# Mutating a nanobody against a bacterial DUF5615 domain-containing protein

Target, a bacterial DUF5615 domain-containing protein: MRIILDENVDRRLKRGFAEEYEVVTVAEVGWAGKKDGELLRLAEKDFDALVSTDRGIPHQQNLSRFDLAVVLLRAKSNALEDLVPLMDEVNASLGSLEPGPVVRVPRGDR

Starting nanobody (numbered sequentially, not by an antibody scheme): QVQLQESGGGLVQAGGSLRLSCAASGRTFSIESMGWFRQAPGKEREFVATIIWSTGRAYYTDSVKGRFTISRDNAKNTVYLQMNSLKPDDTAVYYCAALQYDDSGSSSNKGQIYWGQGTQVTVSS

The two are predicted to dock like this:
Amino acid sequence: MRIILDENVDRRLKRGFAEEYEVVTVAEVGWAGKKDGELLRLAEKDFDALVSTDRGIPHQQNLSRFDLAVVLLRAKSNALEDLVPLMDEVNASLGSLEPGPVVRVPRGDR
Amino acid sequence: QVQLQESGGGLVQAGGSLRLSCAASGRTFSIESMGWFRQAPGKEREFVATIIWSTGRAYYTDSVKGRFTISRDNAKNTVYLQMNSLKPDDTAVYYCAALQYDDSGSSSNKGQIYWGQGTQVTVSS
């Protein structure tokens, strides 16, 4: 499974992903600065999931049009220390990933 | 911090091939990826290809898939772009780019992109 991290995700979060996942950043593939719609179009071709902290993506884009899962991290900040605690649930969600536009972590029953 | 030197550009007929090289020197530790962008006259610089340094996996823009191959020499911090079946639309200045992270006391978690000076590729019909 190939995972791409959006620009707003600390690159050090790569270390929190399970070993079997191939994780790269938007910067590593030369897509820094792309608008969300263009990023989604580029990512769906080579990746299975995009991980992002941008809560606006589901409201600004019709995610059902893309063959790409979006994992939305809902932490109190983008700081690495606030993202790391989410990684057990992120890894579990990726292991059971279904066709669908958005997985929210933590889950949306809050 | 890192210096990038491209070579291998030139004039070639449509259907021909060129091989670009880019050598990284200076502070080359913590290179995460290297790649190629291109800029045709009157257009914005566009992504062409990248190679992830730790895995060697390559990514390409759609218009070059199957024609261009990016590769690396890890020991020499050098990336290559083999360009086959060249078309006039491939005419551009090709820029080497390197994404490097330098953690020497900075609080930033974002890498810095370094650019070469560019090498001209011209494909005539």

All structures and effects described here came from a structural model, and remain plausible but untested predictions.

## E32L + R57E

E32L + R57E gave a large predicted loss, and the model could not place the variant reliably. In the starting nanobody, Glu32 of CDR1 formed a salt bridge with target Arg11, and Arg57 of CDR2 formed one with target Glu22. Both also lay near like charges, target Glu28 and Arg2 respectively, but relieving those repulsions apparently did not make up for the lost pairings.

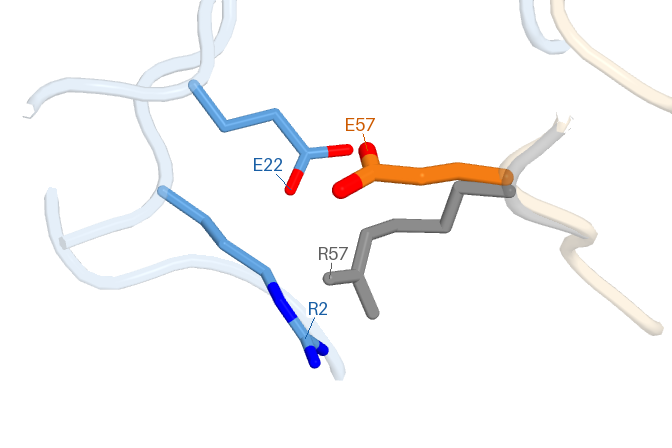
R57E overlaid on the earlier pose beside target Arg2 and Glu22, with the old side chain gray, the new one orange and target residues blue. These views use one predicted model apiece and draw its polar contacts as dashes; the text goes by what most predictions agree on, which may be fewer bonds.

## Y59L + N109K

Predicted binding was reduced with Y59L + N109K, and the pose became uncertain. Tyr59 of CDR2 had rested against target Val29, Asp46 and Phe47, a surface that leucine may cover less well than a flat ring. Asn109 of CDR3 had touched target Asp10, where lysine might have offered a complementary charge, but the pair showed no benefit.

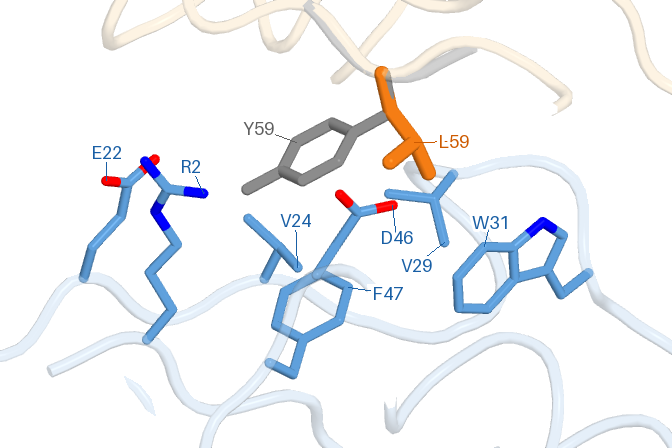
Y59L superimposed on the earlier pose, with target Val29, Trp31, Asp46 and Phe47.

## Y101F + N109Y

The CDR3 mutations Y101F + N109Y had a positive predicted effect, and this variant became the parent sequence. Phe101 kept the tyrosine's contact with target Arg11 and added Arg12, while Tyr109 reached target Asn8 as well as Asp10. Broader coverage of this polar stretch by aromatic rings could explain the gain, though neither mutation was tested alone.

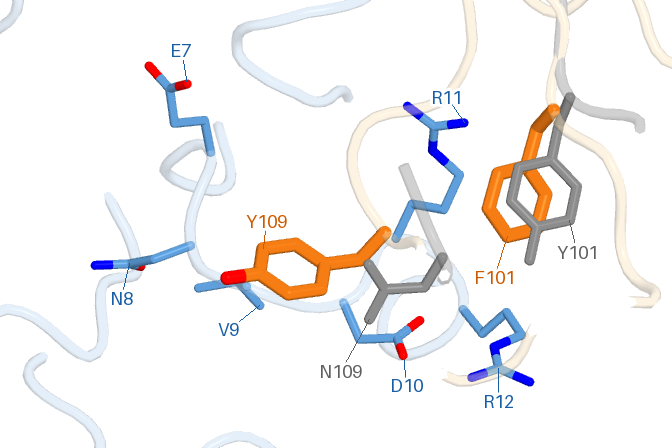
N109Y and Y101F beside target Asn8, Asp10, Arg11 and Arg12.

## I52M + Y109R

I52M + Y109R scored far below the parent sequence, with no dependable binding mode. Ile52 of CDR2 had fitted against target Val24 and Glu28, and methionine replaced its compact, branched shape with a flexible chain. Arginine removed the binder's ring from target Asn8 and Asp10. Like the earlier lysine, it may have been unwelcome so near target Arg11.

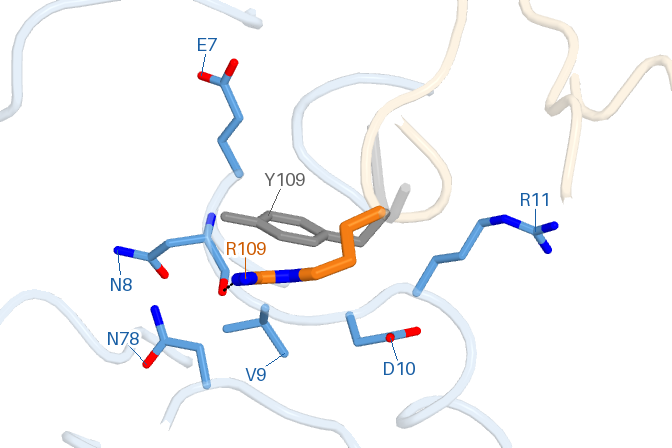
Y109R with target Glu7, Asn8, Asp10 and Arg11.

## E32Y + Y59S + F101P

E32Y + Y59S + F101P was predicted to destabilize the complex severely, and its placement was unresolved. The nanobody gave up the Glu32 salt bridge to target Arg11, the Tyr59 ring against target Val29, Asp46 and Phe47, and the Phe101 ring against target Arg11 and Arg12. With all three CDRs altered, no single cause could be identified.

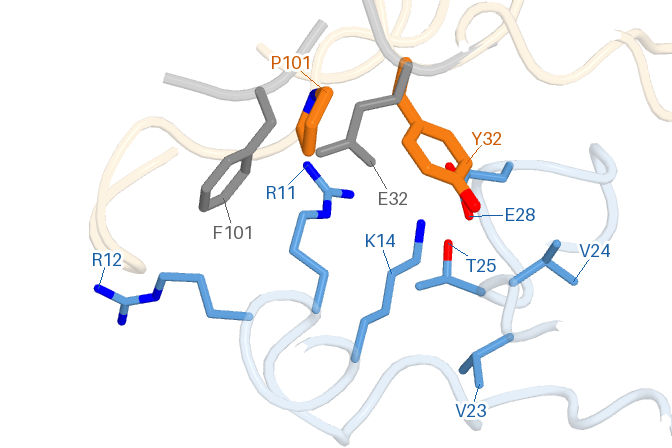
E32Y and F101P overlaid on the earlier pose near target Arg11, Arg12 and Glu28.

## I52L + Y59D

The predicted effect of I52L + Y59D, both in CDR2, was strongly negative, and docking was inconclusive. Leucine retained the hydrophobicity of binder Ile52 but moved the branch point, possibly spoiling the fit to target Val24. Aspartate replaced the binder's Tyr59 ring with a negative charge, a likely mismatch for both target Asp46 and the nonpolar Val29 and Phe47.

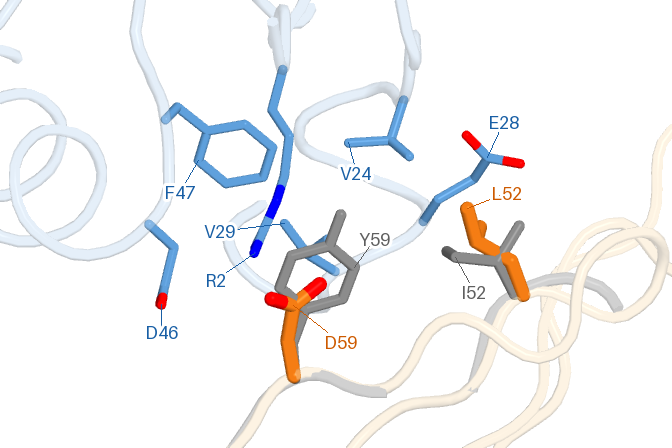
Y59D and I52L on the earlier pose, with target Val24, Glu28, Val29, Asp46 and Phe47.

## S106D + I113Y

S106D + I113Y produced a predicted gain and was carried forward. Neither CDR3 position had engaged the target consistently, and Asp106 still did not. Tyr113, however, lay against target Ala27 and Ala32 and hydrogen-bonded to the Ala27 backbone. Small alanines leave room for a ring to approach the main chain, making this the likelier source of the gain.

Nearby, binder Thr50 shifted its hydrogen bond from the backbone of target Glu28 to that of Val29. Binder Phe47 lost touch with target Val29, and binder Glu32 stopped nestling against target Arg11, though their salt bridge survived.

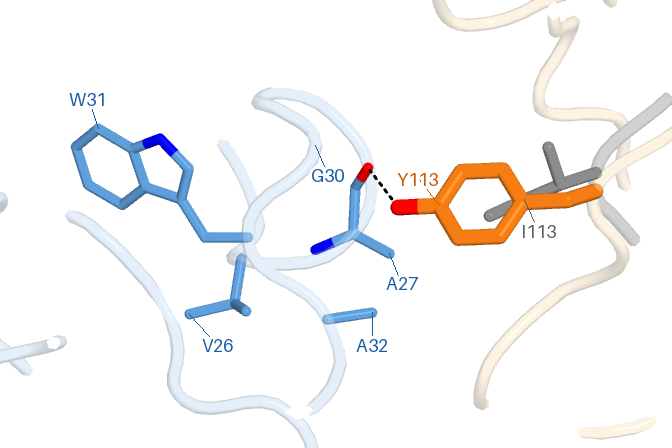
I113Y beside target Ala27, Gly30, Trp31 and Ala32.

## S33N + L99F + Y113V

With S33N + L99F + Y113V, predicted binding was sharply reduced and no clear pose emerged. Ser33 of CDR1 had hydrogen-bonded to the backbone of target Glu28, and Leu99 of CDR3 had touched target Ala27 and Glu28. Larger side chains may have crowded these close contacts, while valine could not supply the hydrogen bond made by binder Tyr113.

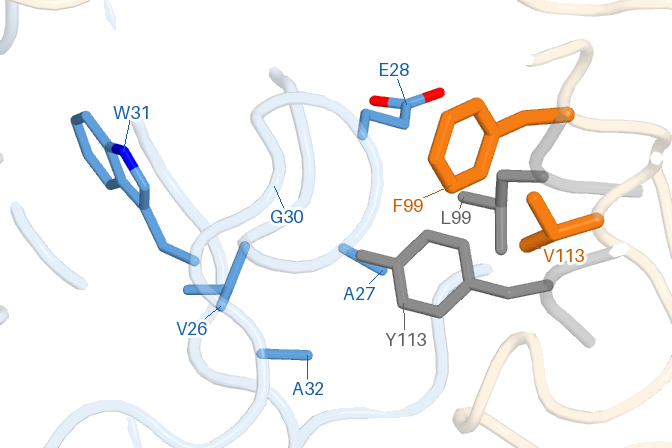
Y113V and L99F around target Ala27, Glu28 and Ala32.

## F29D + E32P

F29D + E32P, both in CDR1, scored above the parent sequence and replaced it. Binder position 29 made no lasting target contact before or after. Pro32 still touched target Glu28, but without glutamate's repulsion or its salt bridge to target Arg11. Binder Tyr113 gained a hydrogen bond to the backbone of target Ala32, while binder Asp103 lost salt bridges to target Arg11 and Arg15.

Charge relief and a stiffer loop may have outweighed these losses. The Glu32 salt bridge was evidently dispensable here, so the earlier losses with E32L and E32Y could have come from their accompanying mutations.

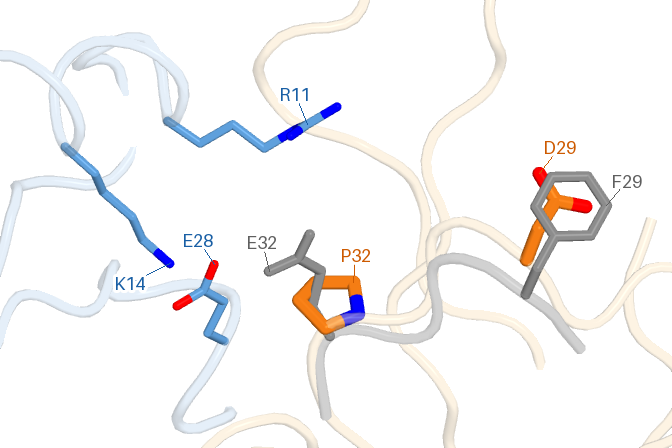
E32P and F29D with target Arg11, Lys14 and Glu28.

## I52K + L99H

A large predicted loss followed I52K + L99H, and the nanobody's position was poorly defined. Binder Ile52 and Leu99 had both touched target Glu28, along with Val24 and Ala27 respectively. Although lysine could in principle pair with that glutamate, the site probably favored snug aliphatic contact over these polar replacements.

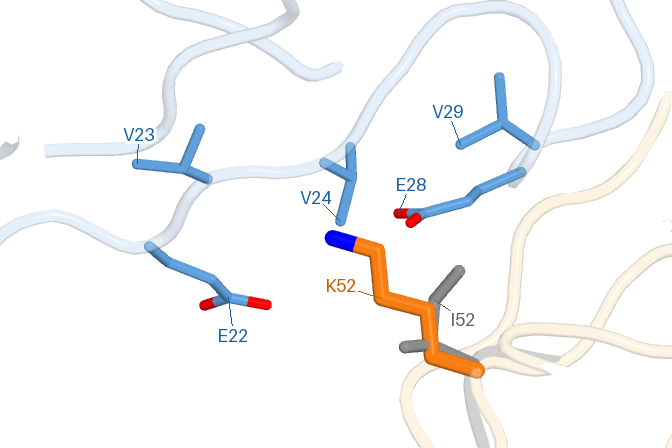
I52K superimposed on the earlier pose near target Val24, Glu28 and Val29.

## I52W + G105Q

I52W + G105Q scored well below the parent sequence and yielded no trustworthy pose. Tryptophan may have been too bulky for the space binder Ile52 occupied against target Val24 and Glu28. Gly105 of CDR3 had no persistent target contact, although glutamine could have changed the loop's conformation.

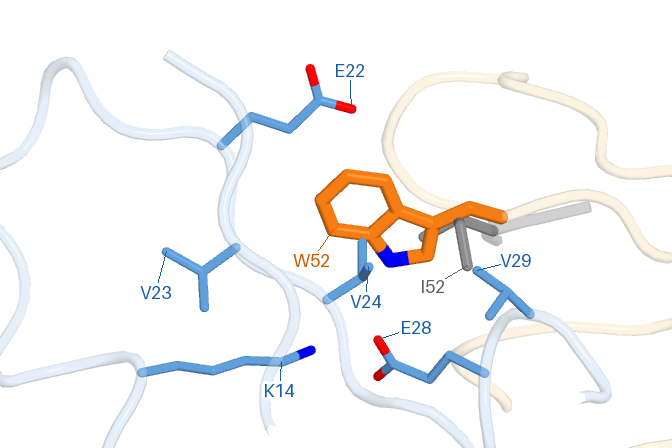
I52W beside target Val24, Glu28 and Val29.

## I52R + K110S

For I52R + K110S, the predicted effect was strongly negative and the binding mode uncertain. Lys110 of CDR3 had only grazed target Glu7, Asn8 and Ala27, so suspicion fell mainly on the loss of binder Ile52. A long, charged arginine seemed a poor substitute against target Val24, even with Glu28 nearby.

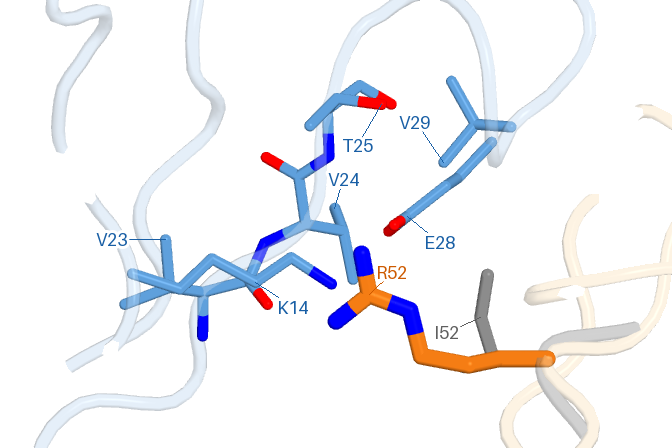
I52R overlaid on the earlier pose, with target Val24, Thr25, Glu28 and Val29.

## S33H + R57K

S33H + R57K was predicted to destabilize the complex greatly, leaving its geometry in doubt. Histidine put a ring where the small binder Ser33 had reached the backbone of target Glu28. Lysine kept the charge of binder Arg57, but lacked the flat guanidinium that had paired with target Glu22. Either could have been responsible.

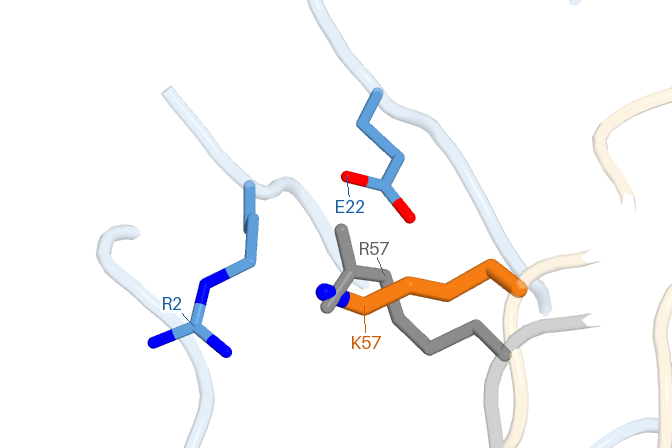
R57K beside target Arg2 and Glu22.

## L99A + Y113Q

Predicted binding was greatly reduced by L99A + Y113Q, and both CDR3 positions disengaged. Ala99 lost the leucine's contacts with target Ala27 and Glu28. Gln113 lost the tyrosine's contacts with target Ala27, Gly30 and Ala32, including the backbone hydrogen bonds. Binder Phe101 now touched target Glu28 and binder Asp103 paired with target Arg11, but these apparently could not compensate.

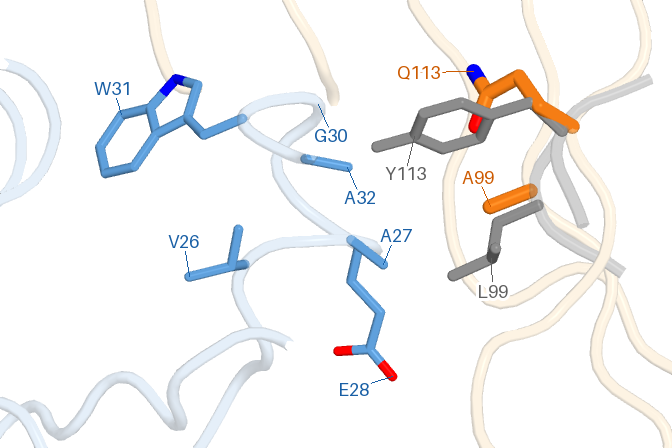
Y113Q and L99A near target Ala27, Glu28, Gly30 and Ala32.

## Y109N + Y113Q

Y109N + Y113Q gave a predicted loss, despite new interactions of binder Phe101 with target Glu28 and the binder Ser108 backbone with target Arg11. Asn109 still touched target Asp10, as the tyrosine had, whereas Gln113 again made no stable contact. That pointed to removal of binder Tyr113 as the main cost. The milder loss than in the preceding variant suggested that binder Leu99 mattered too.

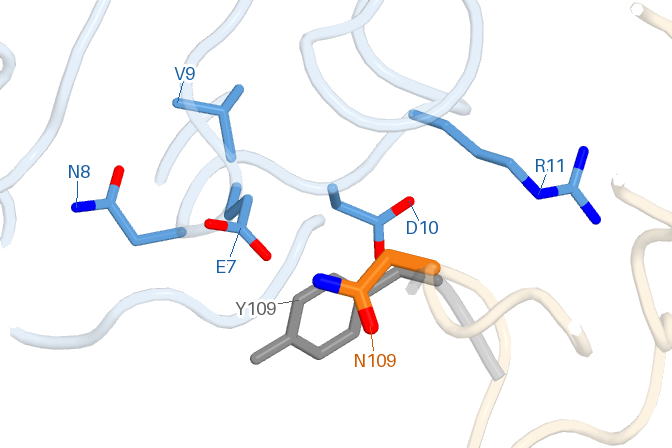
Y109N beside target Asn8, Asp10 and Arg11.

## Y59F + Y109W

Predicted binding was essentially unchanged with Y59F + Y109W, and the parent sequence was retained. Binder Phe59 preserved the contacts with target Val29, Asp46 and Phe47, suggesting that the ring mattered more than the hydroxyl. Binder Trp109 added target Asn8 and Val9 to Asp10, and binder Arg57 hydrogen-bonded to the backbone of target Asp46, without any net benefit.

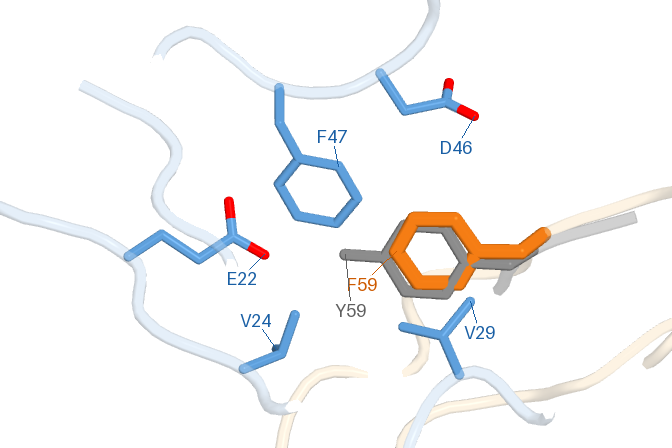
Y59F with target Val29, Asp46 and Phe47.

## F101Y + S104D + G105L

F101Y + S104D + G105L improved predicted binding and was kept. The restored binder Tyr101 stayed against target Arg11 and now hydrogen-bonded to target Glu28, which a phenylalanine side chain cannot do. Binder Asp103 regained its salt bridge to target Arg11, and binder Tyr109 reached target Arg12. Asp104 and Leu105 made no regular target contact but may have reshaped CDR3, so the hydroxyl could not take sole credit.

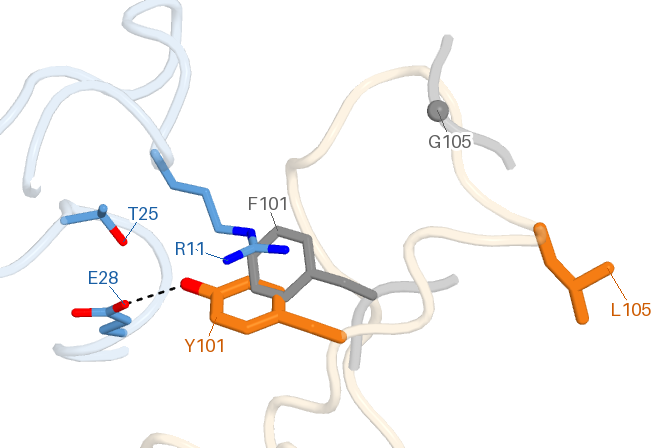
F101Y and G105L with target Arg11, Thr25 and Glu28.

## What the predictions favor

That last variant was the best overall, scoring far above the starting nanobody with a confidently modelled interface. It carried F29D + E32P + S104D + G105L + S106D + N109Y + I113Y.

Final sequence: QVQLQESGGGLVQAGGSLRLSCAASGRTDSIPSMGWFRQAPGKEREFVATIIWSTGRAYYTDSVKGRFTISRDNAKNTVYLQMNSLKPDDTAVYYCAALQYDDDLDSSYKGQYYWGQGTQVTVSS

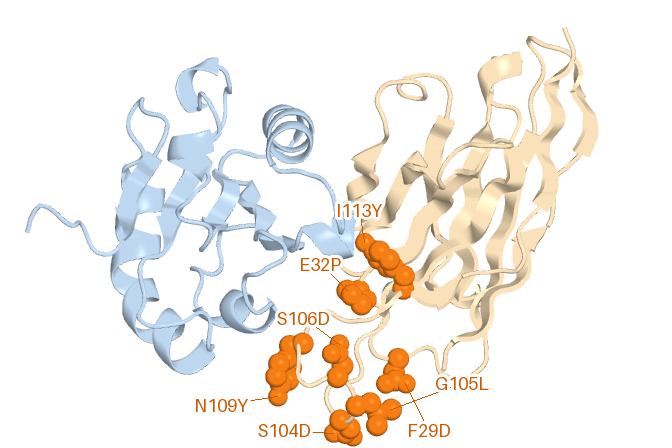
The final complex, with the target pale blue, the nanobody pale orange and side chains that differ from the start as orange spheres.

The predictions favored a close fit around target Val24 and Ala27 through Ala32. On the binder, this meant a small Ser33 and Thr50 bonding to the target backbone, aliphatic Ile52 and Leu99, an uncharged Pro32 beside target Glu28, and Tyr113 over target Ala27 and Ala32. Framework Phe37 and Phe47, never mutated, covered target Gly30.

On one flank, the model preferred an aromatic ring at binder position 59, with binder Arg57 pairing with target Glu22 and binder Asp62 with target Lys45. On the other, it favored rings at binder positions 101 and 109 along target Asp10 to Arg12, with binder Asp103 pairing with target Arg11.

The changes to avoid were those that recurred in predicted losses: replacing binder Ile52, Arg57 or Leu99, enlarging Ser33, removing the ring at 59 or 113, and placing a positive charge at 109. Since every variant combined mutations, these preferences remain inferences rather than isolated effects.